# Reshaping a minibinder against a Burkholderia DUF4375 protein

The target is a DUF4375 domain-containing protein from Burkholderia.

Target sequence: MNTLATYTFALQHGSDVTFFIPQNGCPSGATQFFLAAHLSDGAGSLADRFHRANRSAELTSPDAHENLSYRYMVDLGGYILAFRHDSEENEWERFFSGHYAEFINGHAPFKVLGDGVLKHIKSCTGGNDEWVTRGQLVRRHAAAVETLSLQCERFPERADVISSYQSDVDALAVSLQRYSEGEGFE

Starting minibinder: SEEERLRRRLRRIRTIKFMLAMFIEEIEELANDDDDDDDEEKKEAFDWYSNMVPILRWLLREELKALQ

Predicted starting complex, target first:
Amino acid sequence: MNTLATYTFALQHGSDVTFFIPQNGCPSGATQFFLAAHLSDGAGSLADRFHRANRSAELTSPDAHENLSYRYMVDLGGYILAFRHDSEENEWERFFSGHYAEFINGHAPFKVLGDGVLKHIKSCTGGNDEWVTRGQLVRRHAAAVETLSLQCERFPERADVISSYQSDVDALAVSLQRYSEGEGFE
Amino acid sequence: SEEERLRRRLRRIRTIKFMLAMFIEEIEELANDDDDDDDEEKKEAFDWYSNMVPILRWLLREELKALQ
């Protein structure tokens, strides 16, 4: 699909740089470019890594292109504000905010093999948690909370079982706190 | 340090090789799925993996050049 998008990266001192890629600019397609940047040589800024990894990216000004469907704004820490153009209202709608790892996890089509692919990547990096995305932790935490709620409803007298599920929820919350503080990524 | 840069490069190479192998396997599995349904998720996954393979091959080639 030839979906047009721009990718704007904040730089030190308040400036920015914008790239244009003339294809695959929808959320699932954009994960390809952010994953490629993540896997590229770590020299330089995230913008440098993005440009080096994505050969089709053209340095541009934000206003140089018409018919853009998406805009991705990336801060110094790798947090994305992602916008979809609403052609009927001629407005930009923000549909995502979060770290680019969370963006990849939430929008790449890993559903078919989701956790299996990520577990394999983690094992190949020697157990480094840099491949367990925040989005995965958020979803696992939400699922664990729902599972705990069901156990409380179905088996309210089984304090041992409920305590076990509560422990799972608590462990994921700790992992989310660690991830938010920058551990396990870089 | 140059030693740290080399270690990181070797780690990236290992990671890219494993991802490339896994994505190729995923493409083959998706292509051989005889469920004749209109599953948009399967089609999207197939396209995604297919697009990533040449990207990973290029990244691997660049990392290997840098070892010379």
């Amino acid at each position: 699909m030839n979906t047009l998008a721009t990718y704007t990266f904040a730089l030190q001192h308040g400036s920015d740089v914008t790239f244009f890629i003339p294809q695959n600019g929808c959320p699932s397609g954009a994960t390809q470019f952010f994953l490629a940047a993540h896997l590229s040589d770590g020299a330089g800024s995230l913008a440098d890594r993005f440009h080096r990894a994505n050969r089709s990216a053209e340095l541009t000004s934000p206003d140089a292109h018409e018919n853009l469907s998406y805009r991705y704004m990336v801060d110094l820490g790798g947090y994305i504000l992602a916008f979809r153009h609403d052609s009927e209202e001629n407005e930009w709608e923000r549909f995502f905010s979060g770290h680019y790892a969370e963006f990849i996890n939430g929008h790449a089509p890993f559903k078919v093999l989701g956790d299996g692919v990520l577990k394999h990547i983690k094992s190949c990096t020697g157990g480094n948690d840099e491949w367990v995305t925040r989005g995965q932790l958020v979803r696992r935490h939400a699922a664990a909370v729902e599972t705990l709620s069901l156990q409380c409803e179905r088996f309210p007298e089984r304090a041992d079982v409920i305590s076990s599920y509560q422990s799972d929820v608590d462990a994921l919350a700790v992992s989310l706190q660690r991830y938010s503080e920058g551990e396990g990524f870089e | 340090s140059e030693e740290e840069r080399l270690r990181r490069r070797l780690r990236r190479i290992r990671t890219i090789k494993f991802m490339l192998a896994m994505f190729i396997e995923e493409i083959e599995e998706l292509a051989n799925d005889d469920d004749d349904d209109d599953d948009e998720e399967k089609k999207e996954a197939f396209d995604w993996y297919s697009n990533m393979v040449p990207i990973l091959r290029w990244l691997l080639r660049e990392e290997l050049k840098a070892l010379q």

Every structure and outcome here is a computational prediction, and none is a laboratory measurement.

## Round 1: M22Q and L59E

Together, M22Q and L59E rank far lower than the starting design, our first baseline. Binder Met22 has no consistent partner, but Leu59 rests against target Ala36, Ser40 and Ala53. The variant cannot be placed reliably. Putting a charge on that largely nonpolar patch is a plausible cause, though neither change is tested alone.

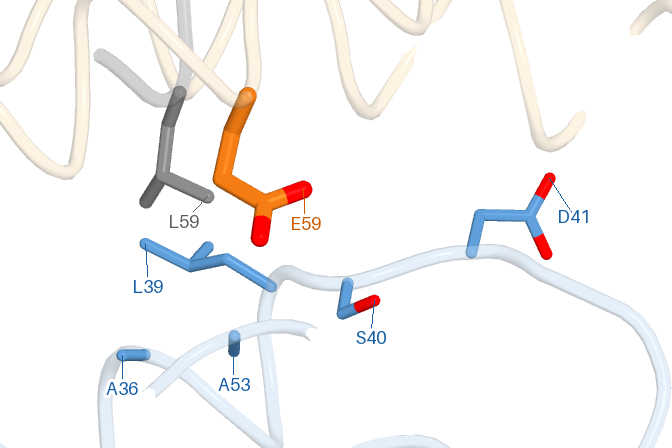
Binder change L59E beside target Ala36, Leu39, Ser40, Asp41 and Ala53, with the old side chain gray, the new one orange and target residues blue. These views use one predicted model apiece and draw its polar contacts as dashes; only those that persist from model to model count as bonds in the text.

## Round 2: L56I

L56I is expected to reduce affinity sharply. Either side chain only grazes target Leu39, so the differences lie elsewhere: binder Asn51 loses its hydrogen bond to target Gln32, and binder Leu59 gains target Leu39 while losing Ala53. Perhaps leucine's particular shape helps seat the second helix.

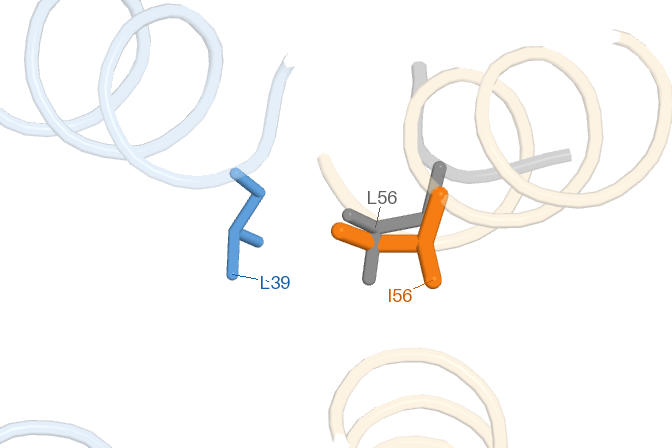
Binder change L56I next to target Leu39.

## Round 3: W48N

With W48N, predicted binding is much weaker. Binder Trp48 lies against target Gln32, Leu35, Ala108, Pro109 and Phe110, and hydrogen-bonds to Thr31 and the Ser28 backbone. With asparagine, no dependable binding mode emerges, probably because so small a side chain cannot cover the same surface.

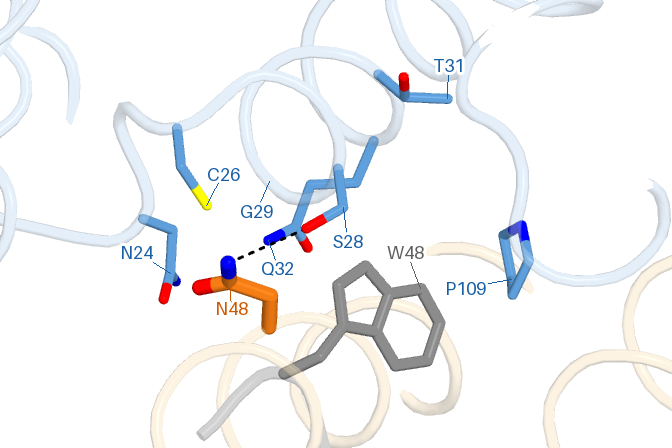
Binder change W48N among target Asn24, Cys26, Ser28, Gly29, Thr31, Gln32 and Pro109.

## Round 4: F18K

F18K outperforms the baseline in silico and is carried forward. Phe18, in the binder's first helix, has no lasting contact with the target. Lys18 just brushes target Glu130, and the binder shifts its position. Lysine may suit an acidic neighbor, but so faint a contact does not explain the gain.

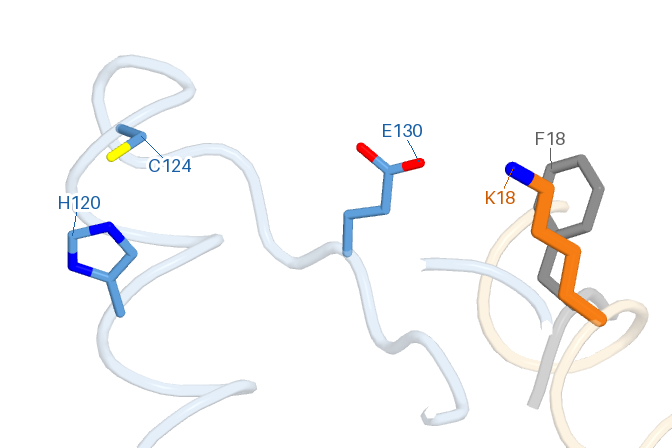
Binder change F18K near target His120, Cys124 and Glu130.

## Round 5: W48F

The predicted effect of W48F is negative. The binder's new phenylalanine still meets target Thr31, Gln32, Pro109 and Phe110, but misses Leu35 and Ala108. Lacking the indole NH, it also gives up the hydrogen bonds. An aromatic ring appears to do part of tryptophan's job, which fits a milder loss than with asparagine.

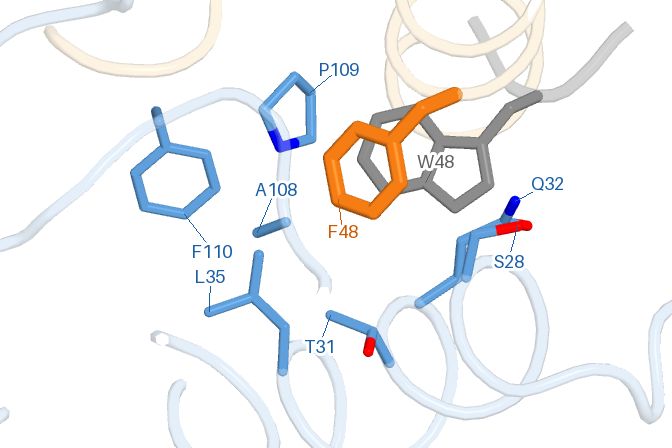
Binder change W48F with target Ser28, Thr31, Gln32, Leu35, Ala108, Pro109 and Phe110.

## Round 6: L56E

L56E ranks far below the baseline. Binder Leu56 makes only glancing contact with target Leu39, yet glutamate leaves the placement of the whole binder uncertain. A charge is probably unwelcome here, but uncharged isoleucine also fares badly, suggesting that fit matters too.

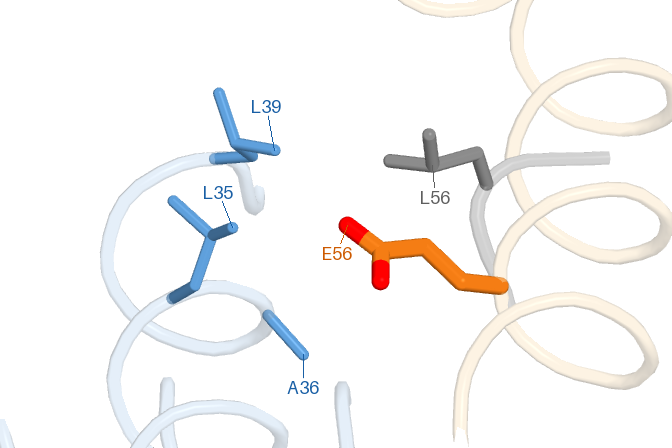
Binder change L56E, overlaid on the baseline pose, with target Leu35, Ala36 and Leu39.

## Round 7: M19I and M52H

Combining M19I with M52H makes predicted binding far weaker. Binder Met19 lies against target Leu39 and Trp131, and binder Met52 against target Gln32 and Leu35. The variant has no trustworthy docked position. Beta-branched isoleucine or polar histidine could fit these largely hydrophobic surfaces poorly, but their effects cannot be separated.

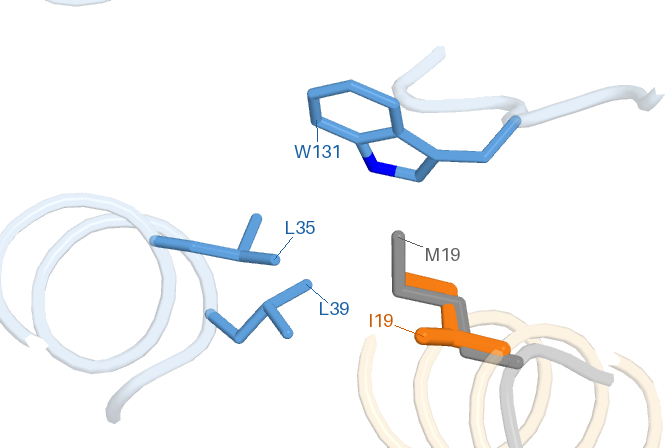
Binder change M19I, overlaid on the baseline pose, with target Leu35, Leu39 and Trp131.

## Round 8: F23E and E26A

The pair F23E and E26A underperforms heavily in silico. Binder Phe23 sits on target Leu113, while binder Glu26 only skims target Val112. Afterward, the complex has no well-defined arrangement. Replacing an aromatic ring with a carboxylate beside leucine looks costly, although the alanine may contribute.

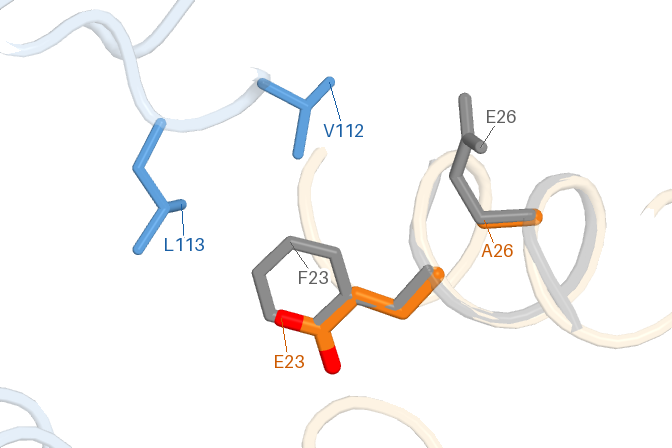
Binder changes F23E and E26A, overlaid on the baseline pose, with target Val112 and Leu113.

## Round 9: E44Q

E44Q ranks about level with the baseline and is not kept. Binder Glu44 has only marginal contact with target Ser28, and Gln44 finds no regular partner. The charge at this position seems to matter little.

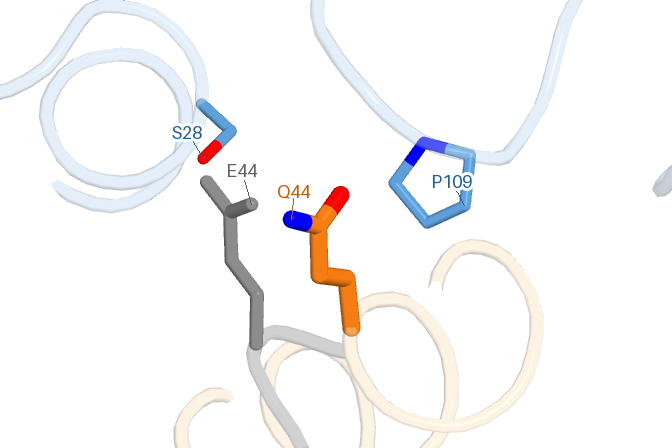
Binder change E44Q near target Ser28 and Pro109.

## Round 10: R11Y and L56Y

R11Y with L56Y has a strongly negative predicted effect. Binder Arg11 has no persistent target contact, and Leu56 only grazes target Leu39. The variant's placement is unresolved. Bulky tyrosine at 56 is a reasonable suspect given the other substitutions there, but R11Y cannot be cleared.

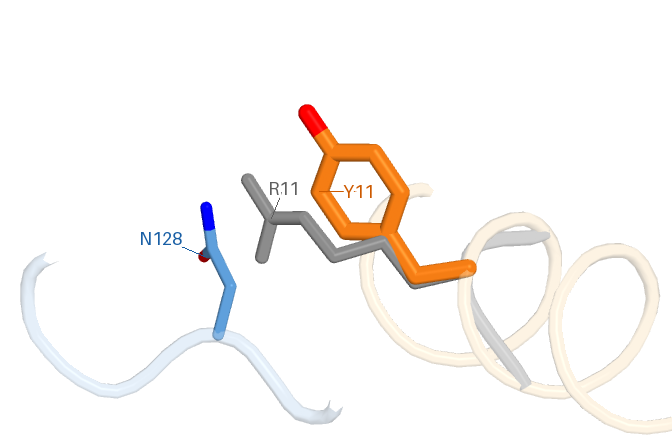
Binder change R11Y, overlaid on the baseline pose, with target Asn128.

## Round 11: Y49L

Y49L leaves predicted binding essentially unchanged, and the baseline stays. Binder Tyr49 leans on target Val112, whereas Leu49 leans on target Phe110. One hydrophobic contact apparently compensates for the other, so neither the ring nor its hydroxyl seems essential.

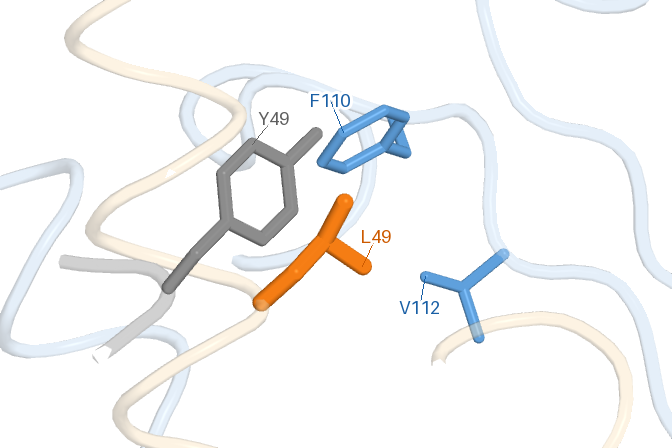
Binder change Y49L beside target Phe110 and Val112.

## Round 12: I16Y and Y49W

I16Y and Y49W together are expected to reduce affinity greatly. Binder Ile16 lightly touches target Leu39, and Tyr16 hydrogen-bonds to that residue's backbone. Binder Trp49 keeps the contact with target Val112.

The binder moves, however. Its Arg9 loses a salt bridge to target Asp41, its Trp48 leaves target Phe110, and its Trp58 swaps packing against target Arg52 for a hydrogen bond to that backbone. Added bulk at either changed position may displace the helices, outweighing the new bonds.

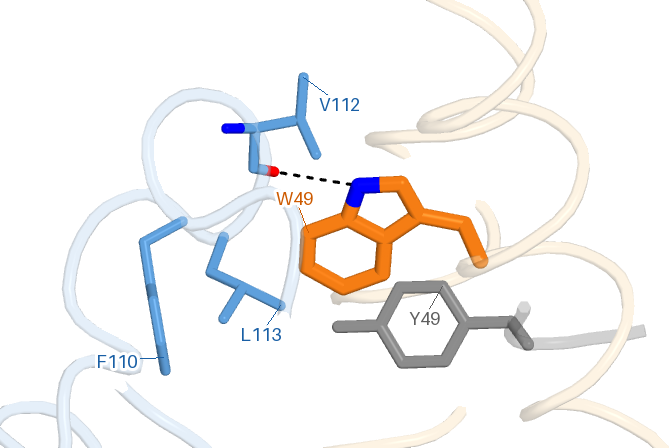
Binder change Y49W with target Phe110, Val112 and Leu113.

## Round 13: M19L and W58R

M19L with W58R is expected to enhance affinity, and this design becomes the baseline. Binder Leu19 retains methionine's contacts with target Leu39 and Trp131 and adds Phe110, consistent with a better hydrophobic fit.

Binder Trp58 lies against target Arg52, Ala53 and Arg55. Its replacement, Arg58, hydrogen-bonds to the Ala53 backbone and runs alongside Arg55. That brings like charges close, but a new salt bridge from binder Glu62 to target Arg55 may offset the repulsion. Neither change can take sole credit.

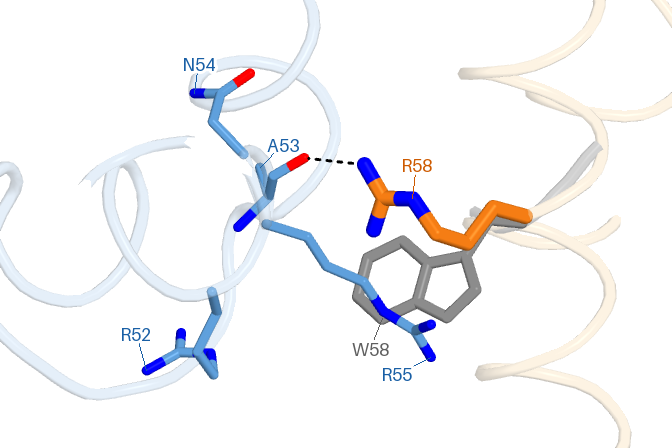
Binder change W58R with target Arg52, Ala53, Asn54 and Arg55.

## Round 14: A45G

A45G ranks lower than the baseline. Binder Ala45 sets its methyl group against target Pro109, which glycine scarcely reaches. Binder Met22 picks up target Phe110, evidently without compensating. The lost packing and glycine's poor helix propensity could both contribute.

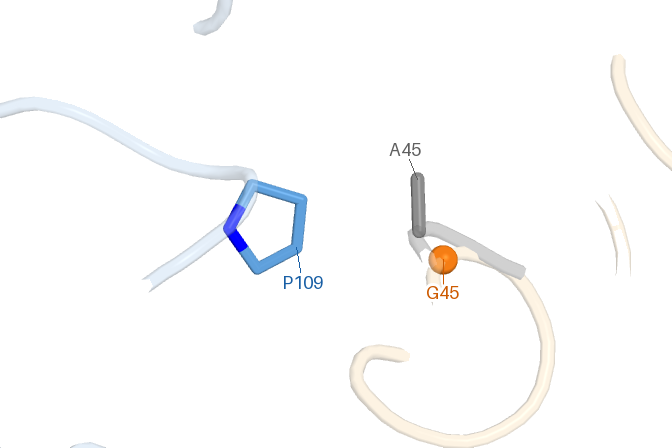
Binder change A45G next to target Pro109.

## Round 15: E25P and R58L

Predicted binding is weaker with E25P and R58L. Binder Glu25 forms a salt bridge with target Arg139, which proline cannot make, and proline may also distort the first helix. Binder Leu58 lacks arginine's hydrogen bond to the target Ala53 backbone and hardly reaches Arg55. Binder Asn51 also loses contact with target Gln32. Either change could be responsible.

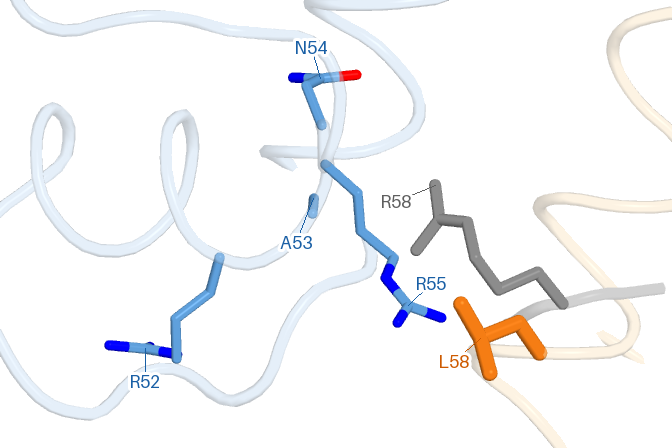
Binder change R58L with target Arg52, Ala53, Asn54 and Arg55.

## Round 16: L59F

L59F underperforms in silico. Binder Leu59 contacts target Ala36 and Ala53, and Phe59 keeps these while adding Leu39 and Ser40. The wider contact does not account for the loss. The rigid ring may simply fit this spot less comfortably.

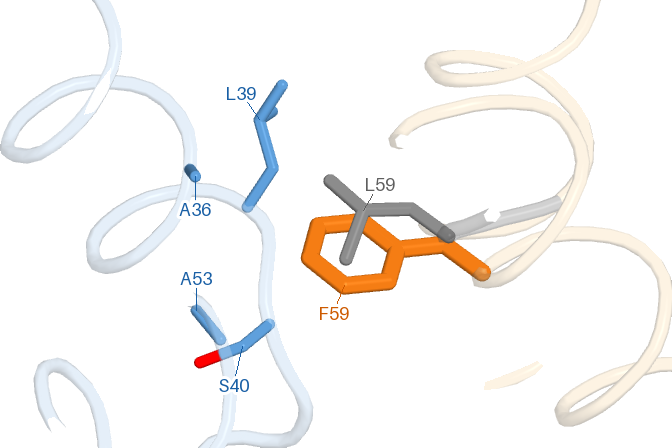
Binder change L59F among target Ala36, Leu39, Ser40 and Ala53.

## The final design

The best design comes from round 13 and carries F18K, M19L and W58R. It ranks far higher than the start, and its interface is predicted with confidence.

Final sequence: SEEERLRRRLRRIRTIKKLLAMFIEEIEELANDDDDDDDEEKKEAFDWYSNMVPILRRLLREELKALQ

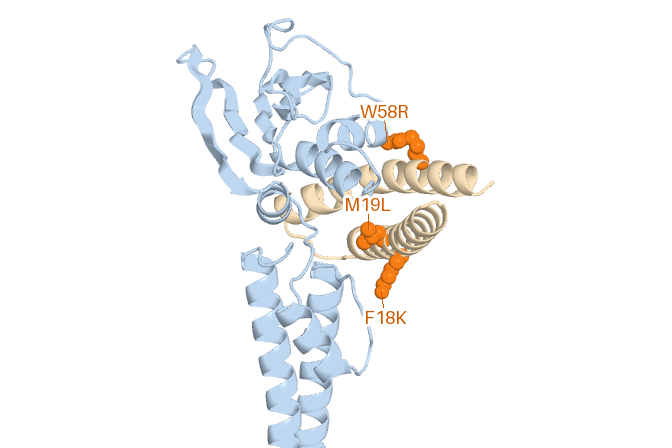
The final complex, with the target pale blue, the binder pale orange and side chains that differ from the start as orange spheres.

## What this target wants

The predictions favor a hydrophobic center covering target Leu35, Leu39, Pro109, Phe110 and Trp131. The clearest preference is for tryptophan at binder position 48, where it combines broad packing with hydrogen bonds to target Ser28 and Thr31. Binder Ala45 suits target Pro109, and leucine is preferred at binder positions 56 and 59. Position 49 accepts tyrosine or leucine. Binder Leu19, Phe23 and Met52 also fill this center, although they are tested only in paired changes.

Around the edge, the favored design is polar. Binder Arg12 pairs with target Asp41, binder Glu25 and Glu26 with target Arg139, and binder Glu62 with target Arg55, while binder Arg58 bonds to the target Ala53 backbone. These contacts are modelled, but their individual worth is untested. At binder position 18, lysine is favored over phenylalanine despite little direct contact.

The predictions argue against shrinking binder Trp48 or Ala45, replacing Leu56 or enlarging Leu59. They also suggest avoiding charges in the hydrophobic center and, less certainly, proline within a helix or extra bulk at positions 16 and 49 together. Fit appears to matter more than the sheer extent of contact.